Designing a nanobody against SecB

The target is preprotein translocase subunit SecB from Companilactobacillus.

Target sequence: MKLNGYSIKDLEYTKEKNRLEKYDSGFQYSPSVGVDFKENKSIVTLKISLKDGSSRFGVKLVIQGQFDISESLSKSGEDAIAEAMFVNGTAILFPYARSVISMITGLDSSSTVLLPTINTTELWENYSDKSKNNGK

Starting nanobody, numbered sequentially along the chain: ELQLVESGGGLVQAGGSLTVSCAASGRTLNVLLLGWSRQAPGKERELVAGIFLNGVTIYADTVKGRFTISRDNAKNTLYLQMNSLKPEDTAMYYCAAGRFGLDADHNRYWGQGTQVTVSG

Structure prediction before any mutation:
Amino acid sequence: MKLNGYSIKDLEYTKEKNRLEKYDSGFQYSPSVGVDFKENKSIVTLKISLKDGSSRFGVKLVIQGQFDISESLSKSGEDAIAEAMFVNGTAILFPYARSVISMITGLDSSSTVLLPTINTTELWENYSDKSKNNGK
Amino acid sequence: ELQLVESGGGLVQAGGSLTVSCAASGRTLNVLLLGWSRQAPGKERELVAGIFLNGVTIYADTVKGRFTISRDNAKNTLYLQMNSLKPEDTAMYYCAAGRFGLDADHNRYWGQGTQVTVSG
């Protein structure tokens, strides 16, 4: 798979107490995928929420990556393609999200915030189980 | 190497307006974020505003509705229009740039700053 581009769809940075009360503590992230099996293209969307209690700020980011699905991957069946885009596509997109948040938080004197390491394989297992259960 | 040069700072009365600008030169490819931070004497540097390559903007809560960030990509120039200035806006204003990279600490660039002083 190849990342062709990414875009920021939504961004919030706030220090207001009332807005921050609506944030979950710490770091939260939620990937989702859309696949065009005819054109062998995919969109991976990554929603991130971060609340840093010591710096008293919050960041919300929605970032999308546009991907081409390789010819070899396109032959793997729809479930395998969806898993690869969710797991590997998120892993490819995540450094861009990390960069965006680092750039924003680094404009304050506070320590630059770097997003922690993520486990996209475990997240896919939870995501796919919900889809199968809900789809039945 | 990417270089950032601020200009347009000065002395202005409270309630007045001022535009500061930042010229970017050198290696400007892959600059994702252009932005402004400020530092008043005895205070920590704080975010003022940022603009991403796709036009998405972000503002500190304290300047929303008063300040407008914009960029001219043809001239590689960043602007901050500051209206309804208050004495609390007195600070050194720094232009900043962020380039994509795996190590975000090495991809952030700063100008030398331009002083804005609001009397009143």

Every structure and every effect on binding described here comes from computation, not experiment.

1. Would Val56→Phe, Gly98→Ile, Phe100→Leu and Asp105→Ser together raise or lower binding? The nanobody's Val56 rests on SecB's Ile8 and Leu11, and Phe100 on SecB's Pro95, Tyr96 and Ser99. Gly98 and Asp105 graze target Met103 and Thr112, respectively. Prediction: likely neither, so the starting design remains the running best. Phe56 adds target Asp10 and Ile98 meets target Met103 and Leu107, but Leu100 and Ser105 make no lasting contact. Hydrogen bonds from nanobody Leu47, Asn54 and Gly101 also vanish, perhaps cancelling the gains.

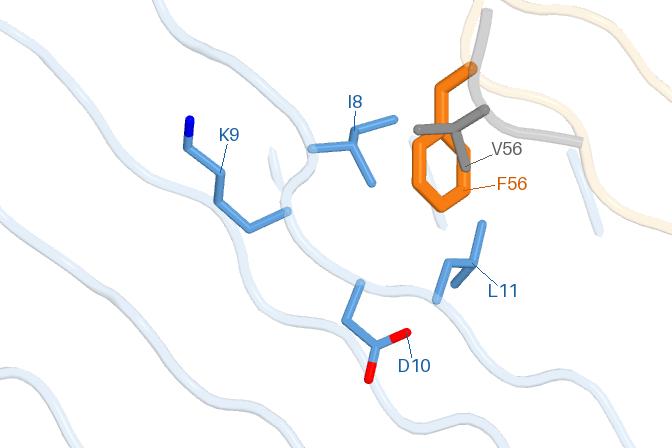
Val56→Phe, with the old side chain gray, the new one orange and SecB's Ile8, Asp10 and Leu11 blue. Dashes in these pictures mark polar contacts in a single prediction; the text goes by what most predictions agree on, which may be fewer bonds.

2. What should we expect from Leu33→Trp, Phe52→Met, Val56→Tyr and Ile58→Trp? Leu33 touches target Met103, while the other three cover a hydrophobic patch of SecB: Ile8, Leu11, Val100 and Ile104. Prediction: much weaker binding, and the set is dropped. The variant cannot be placed reliably on SecB. Three bulkier side chains may crowd the interface, though no single mutation can be blamed.

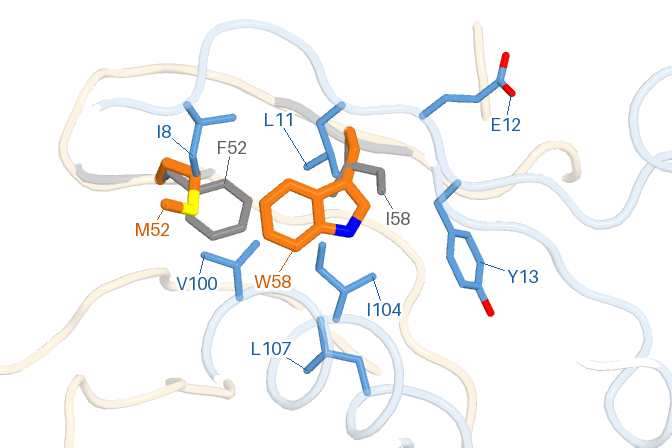
Phe52→Met and Ile58→Trp overlaid on the earlier pose, near SecB's Ile8, Leu11, Val100 and Ile104.

3. Suppose we swap in Ile58→Met, where isoleucine lies against target Leu11 and Ile104. Is that an upgrade? Prediction: no, a downgrade, so Ile58 stays. Methionine keeps both partners and adds target Tyr13, but nanobody Val56 loses target Leu11. Despite new polar contacts elsewhere, a flexible chain may suit this spot less than a compact, branched one.

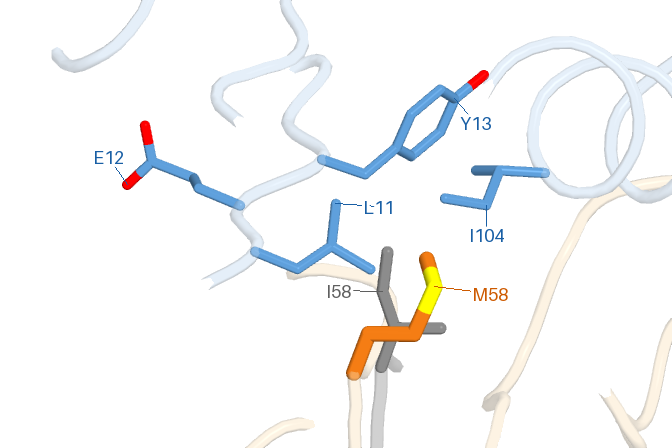
Ile58→Met beside SecB's Leu11, Tyr13 and Ile104.

4. Should Phe100→Leu go into the design? This ring in the CDR3 loop leans on Pro95, Tyr96 and Ser99 of a SecB helix. Prediction: yes, it seems to boost binding, giving a new running best. Leu100 retains only target Tyr96, while nanobody Asp61 gains a salt bridge to target Arg19. The smaller side chain may let the nanobody settle more comfortably.

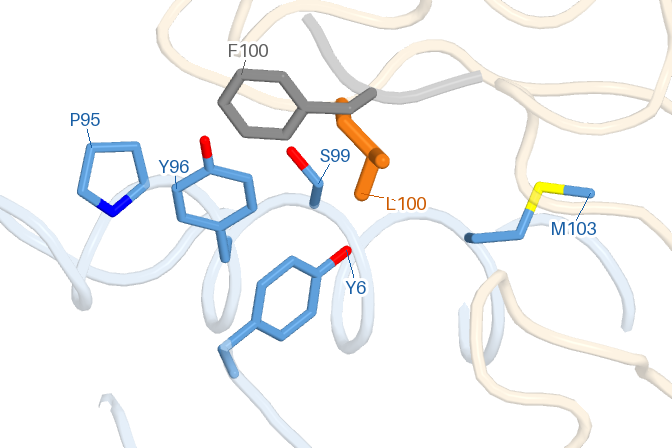
Phe100→Leu beside SecB's Pro95, Tyr96 and Ser99.

5. How does His106→Phe affect binding? This CDR3 histidine has no consistent partner on SecB. Prediction: unfavourably, and the mutation is set aside. Phenylalanine finds no partner either, and nanobody Asp61 loses its salt bridge to target Arg19. In this version of the loop, the greasy ring seems to offer nothing in return.

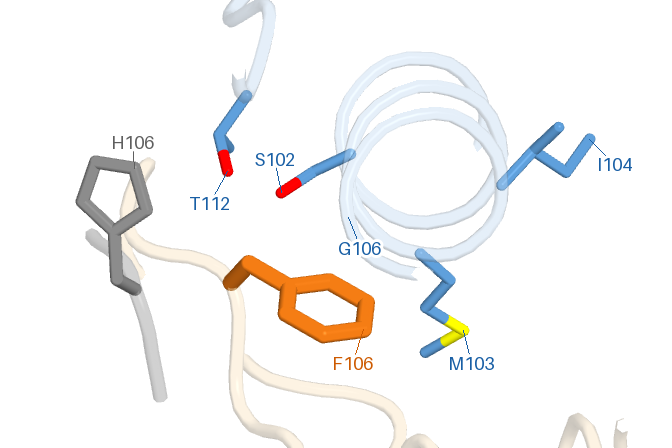
His106→Phe with SecB's Ser102, Met103 and Gly106.

6. Would Gly101→Tyr raise or lower binding relative to the running best? The glycine's backbone hydrogen-bonds to target Ser99. Prediction: lower it sharply, most likely, so Gly101 stays. No dependable binding pose emerges. The loop, with its present sequence, may need glycine's flexibility or small size to approach the helix.

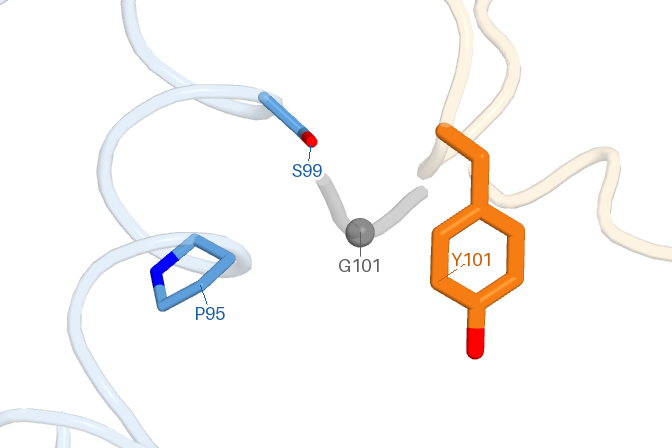
Gly101→Tyr overlaid on the earlier pose, near SecB's Pro95 and Ser99.

7. What is the expected effect of Ile58→Val, Ala104→Leu, His106→Phe and Arg108→Thr? Ile58 touches target Leu11 and Ile104, Ala104 brushes target Ser102 and Leu114, and His106 is unengaged. Arg108 lies on SecB's Met103 and Gly106 and hydrogen-bonds to its Thr112 and Ser102 backbone. Prediction: greatly diminished binding, and the set is discarded. The pose becomes uncertain. Threonine lacks arginine's reach, which is one possible cause among four changes.

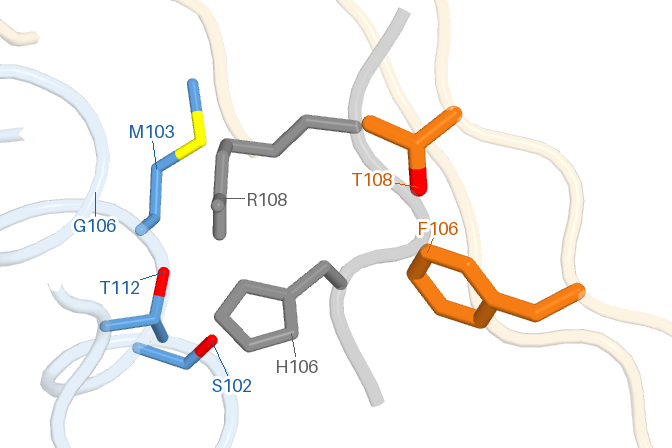
Arg108→Thr and His106→Phe overlaid on the earlier pose, near SecB's Ser102, Met103, Gly106 and Thr112.

8. Would Leu53→Val, Arg99→Asn, Leu102→Val and Arg108→Asn be an upgrade? Leu53 skims target Tyr6, Arg99 skims target Ser99, and Leu102 sits on target Pro95. Arg108 spans SecB's Ser102, Met103, Gly106 and Thr112. Prediction: no, a large downgrade, and the running best stands. Again no convincing complex forms. Losing Arg108 is the common thread with step 7, although neither step isolates it.

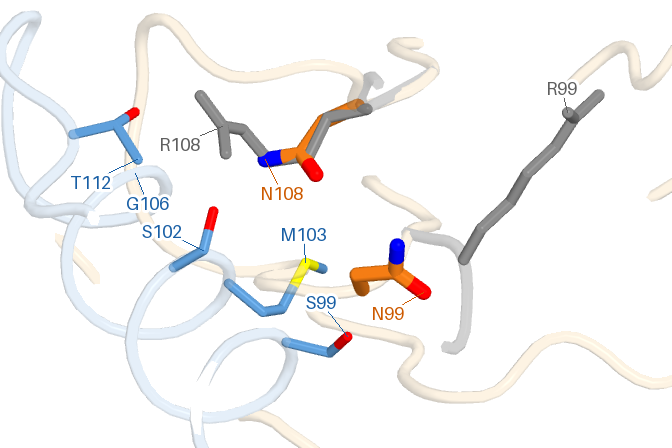
Arg108→Asn and Arg99→Asn overlaid on the earlier pose, near SecB's Ser99, Ser102 and Thr112.

9. Should Leu102→Pro, His106→Phe and Asn107→Thr be adopted? Of the original residues, only Leu102 steadily touches SecB, at Pro95. Prediction: yes, binding seems stronger, and all three join the running best. Phe106 now lies across target Ser99, Ser102 and Met103, Pro102 grazes target Tyr96, and Thr107 stays free. Nanobody Ala104 takes over target Pro95. Since His106→Phe alone hurts, its companions may reshape the loop to bring the ring onto the helix.

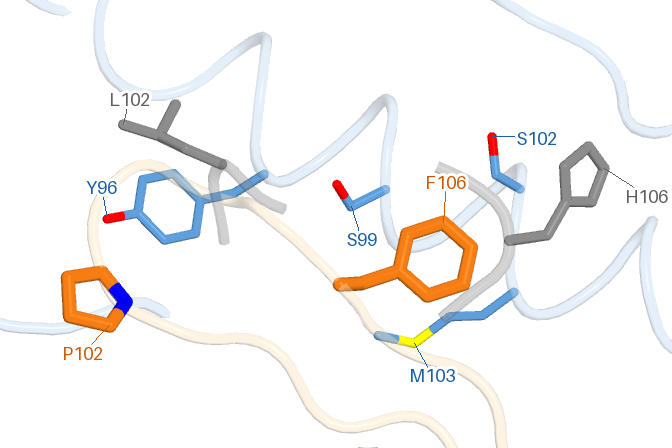
His106→Phe and Leu102→Pro near SecB's Tyr96, Ser99, Ser102 and Met103, with the earlier nanobody overlaid on the variant's pose.

10. How do Asn30→Gly, Leu32→Phe, Leu53→Asp and Ile58→Val affect binding? Leu32 touches target Met103 and Ile58 touches target Leu11 and Ile104, while the other two lack stable partners. Prediction: favourably, and all four are carried forward. Phe32 reaches target Tyr6, Ile8 and Val100, Val58 sits on target Leu11 and Tyr13, and nanobody Leu33 picks up target Ile104. Gly30 and Asp53 remain unengaged. A ring bridging SecB's strand and helix is a plausible explanation, but its contribution is not tested separately.

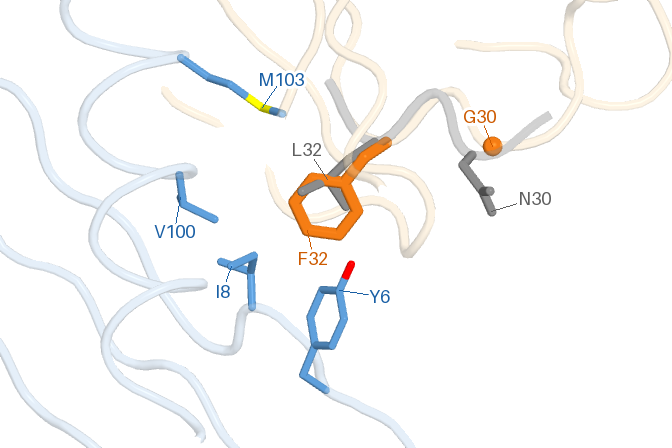
Leu32→Phe and Asn30→Gly with SecB's Tyr6, Ile8, Val100 and Met103.

11. Would Leu29→Ser, Val31→Ile and Gly98→Val raise or lower binding? Leu29 and Val31 make no regular contact, and Gly98 only brushes target Met103. Prediction: probably neither, so none is kept. Val98 and nanobody Phe32 both close in on target Met103, while nanobody Leu47 loses target Ile104. It looks like an even trade of hydrophobic contacts.

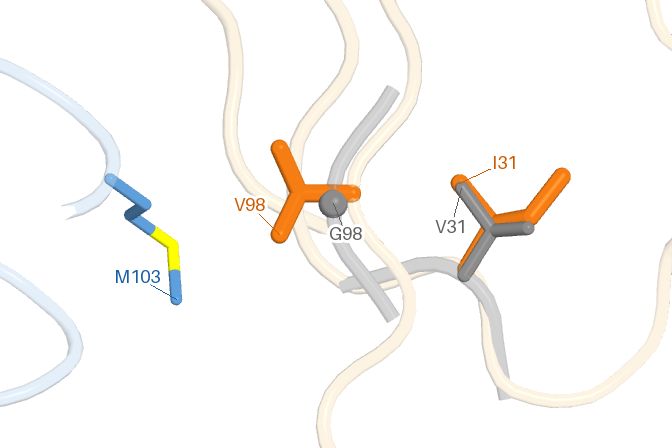
Gly98→Val and Val31→Ile with SecB's Met103.

12. What should we expect from Leu29→Ser, Gly98→Val and Gly101→Tyr? Leu29 is unengaged, Gly98 grazes target Met103, and Gly101 now just skims target Tyr96. Prediction: essentially no effect, and the running best is unchanged. Val98 presses on target Met103, Tyr101 hardly touches SecB, and nanobody Leu47 and Val58 lose some packing. Unlike in step 6, tyrosine is tolerated, perhaps because the altered loop no longer relies on a hydrogen bond from Gly101.

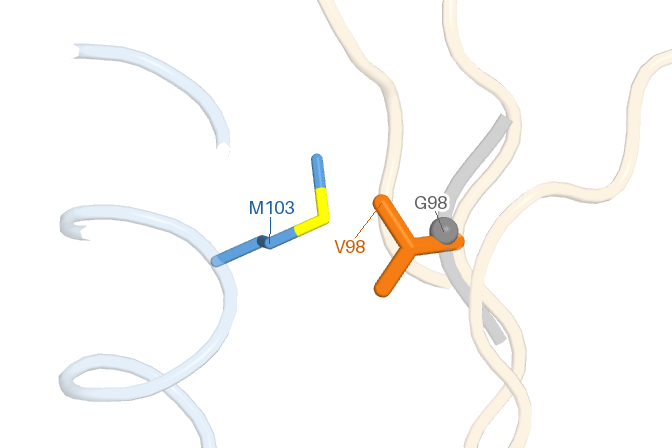
Gly98→Val beside SecB's Met103.

13. Suppose we make Phe32→Leu, Phe52→Ile, Val58→Phe and Ala104→Val. Is that an upgrade? The first three residues together cover SecB's Tyr6, Ile8, Leu11, Tyr13, Val100 and Ile104. Ala104 touches target Pro95 and Tyr96, and its backbone hydrogen-bonds to target Ser99. Prediction: no, a steep downgrade, and the set is rejected. Leu32 and Ile52 both lose target Val100, Phe58 trades target Tyr13 for Ile104 and Leu107, and Val104 loses the hydrogen bond. Removing both rings from the hydrophobic patch may explain much of the drop.

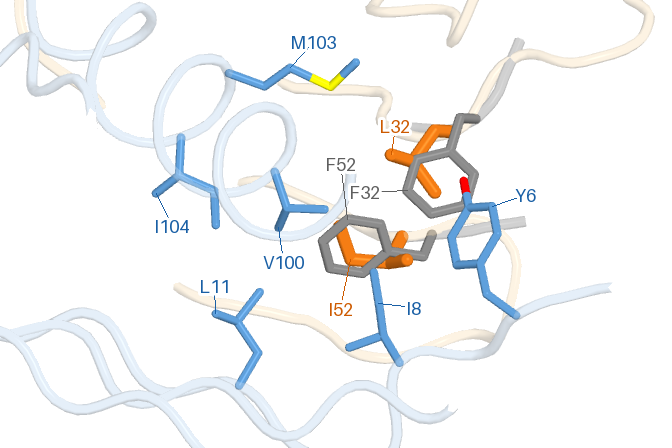
Phe32→Leu and Phe52→Ile with SecB's Tyr6, Ile8, Leu11, Val100 and Ile104.

14. Should Gly98→Val go in by itself, replacing glycine's light touch on target Met103? Prediction: no, it seems to undermine binding, so Gly98 stays. Val98 and nanobody Phe32 gain target Met103, but nanobody Leu33 and Leu47 lose target Ile104, and Leu47's backbone hydrogen bond to target Leu107 breaks. Added bulk may nudge the nanobody out of position, a cost that other mutations could be masking in steps 1, 11 and 12.

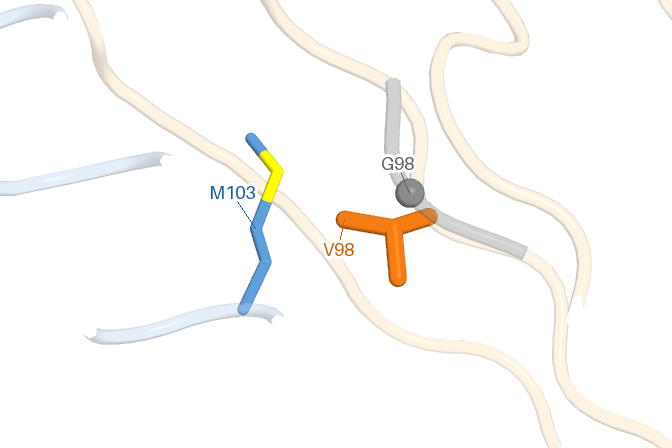
Gly98→Val with SecB's Met103.

15. How do Leu100→Gln, Asp103→Ile and Ala104→Tyr affect binding? Leu100 now contacts target Tyr6, Tyr96 and Met103, Asp103 brushes target Tyr96, and Ala104 engages target Pro95, Tyr96 and Ser99. Prediction: very unfavourably, and none is kept. Gln100 only skims SecB, and Ile103 has no stable partner. Tyr104 hydrogen-bonds to target Arg98 instead of Ser99, while nanobody Phe32 loses target Tyr6, Ile8 and Val100. Polarity at position 100 and bulk at 104 may together unseat the hydrophobic contacts.

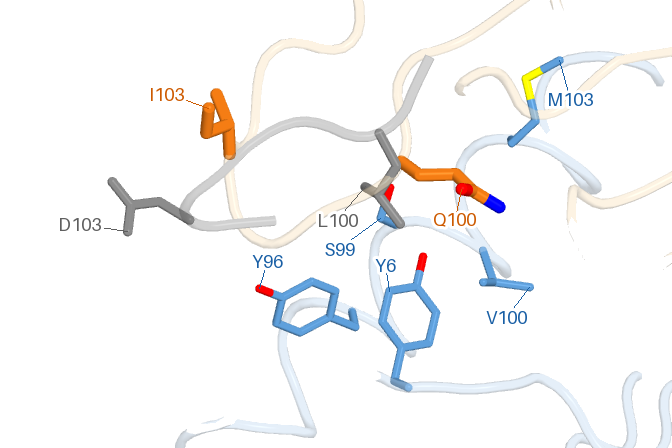
Leu100→Gln and Asp103→Ile with SecB's Tyr6, Tyr96, Ser99 and Met103.

The overall best is the design from step 10, predicted to bind far better than the start. It carries Asn30→Gly, Leu32→Phe, Leu53→Asp, Ile58→Val, Phe100→Leu, Leu102→Pro, His106→Phe and Asn107→Thr.

Final sequence: ELQLVESGGGLVQAGGSLTVSCAASGRTLGVFLLGWSRQAPGKERELVAGIFDNGVTVYADTVKGRFTISRDNAKNTLYLQMNSLKPEDTAMYYCAAGRLGPDADFTRYWGQGTQVTVSG

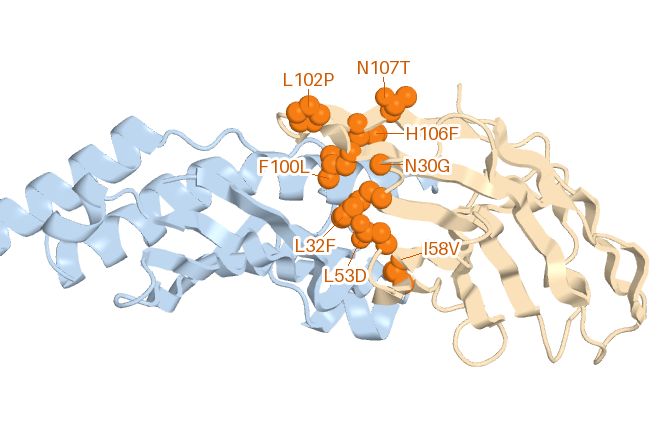
The final complex, with SecB pale blue, the nanobody pale orange and mutated side chains as orange spheres.

The predictions favour a binder that covers the hydrophobic surface formed by SecB's strand (Tyr6, Ile8, Leu11, Tyr13) and helix (Val100, Met103, Ile104). On the nanobody, that means aromatic rings at 32 and 52, leucines at 33 and 100, and a compact, branched residue at 58. A small Ala104 and an aromatic Phe106 extend the coverage along the helix, though Phe106 engages only in designs that also carry Pro102 and Thr107.

Around this core, the favoured design keeps its framework contacts: nanobody Ser37, Arg45 and Leu47 hydrogen-bond to SecB's Gly106–Ser109 stretch, and nanobody Asp61 pairs with target Arg19. The predictions argue against enlarging nanobody positions 58 or 98. With less certainty, because the mutations come in groups, they also argue against replacing Phe52 or Arg108, enlarging Ala104 or making position 100 polar.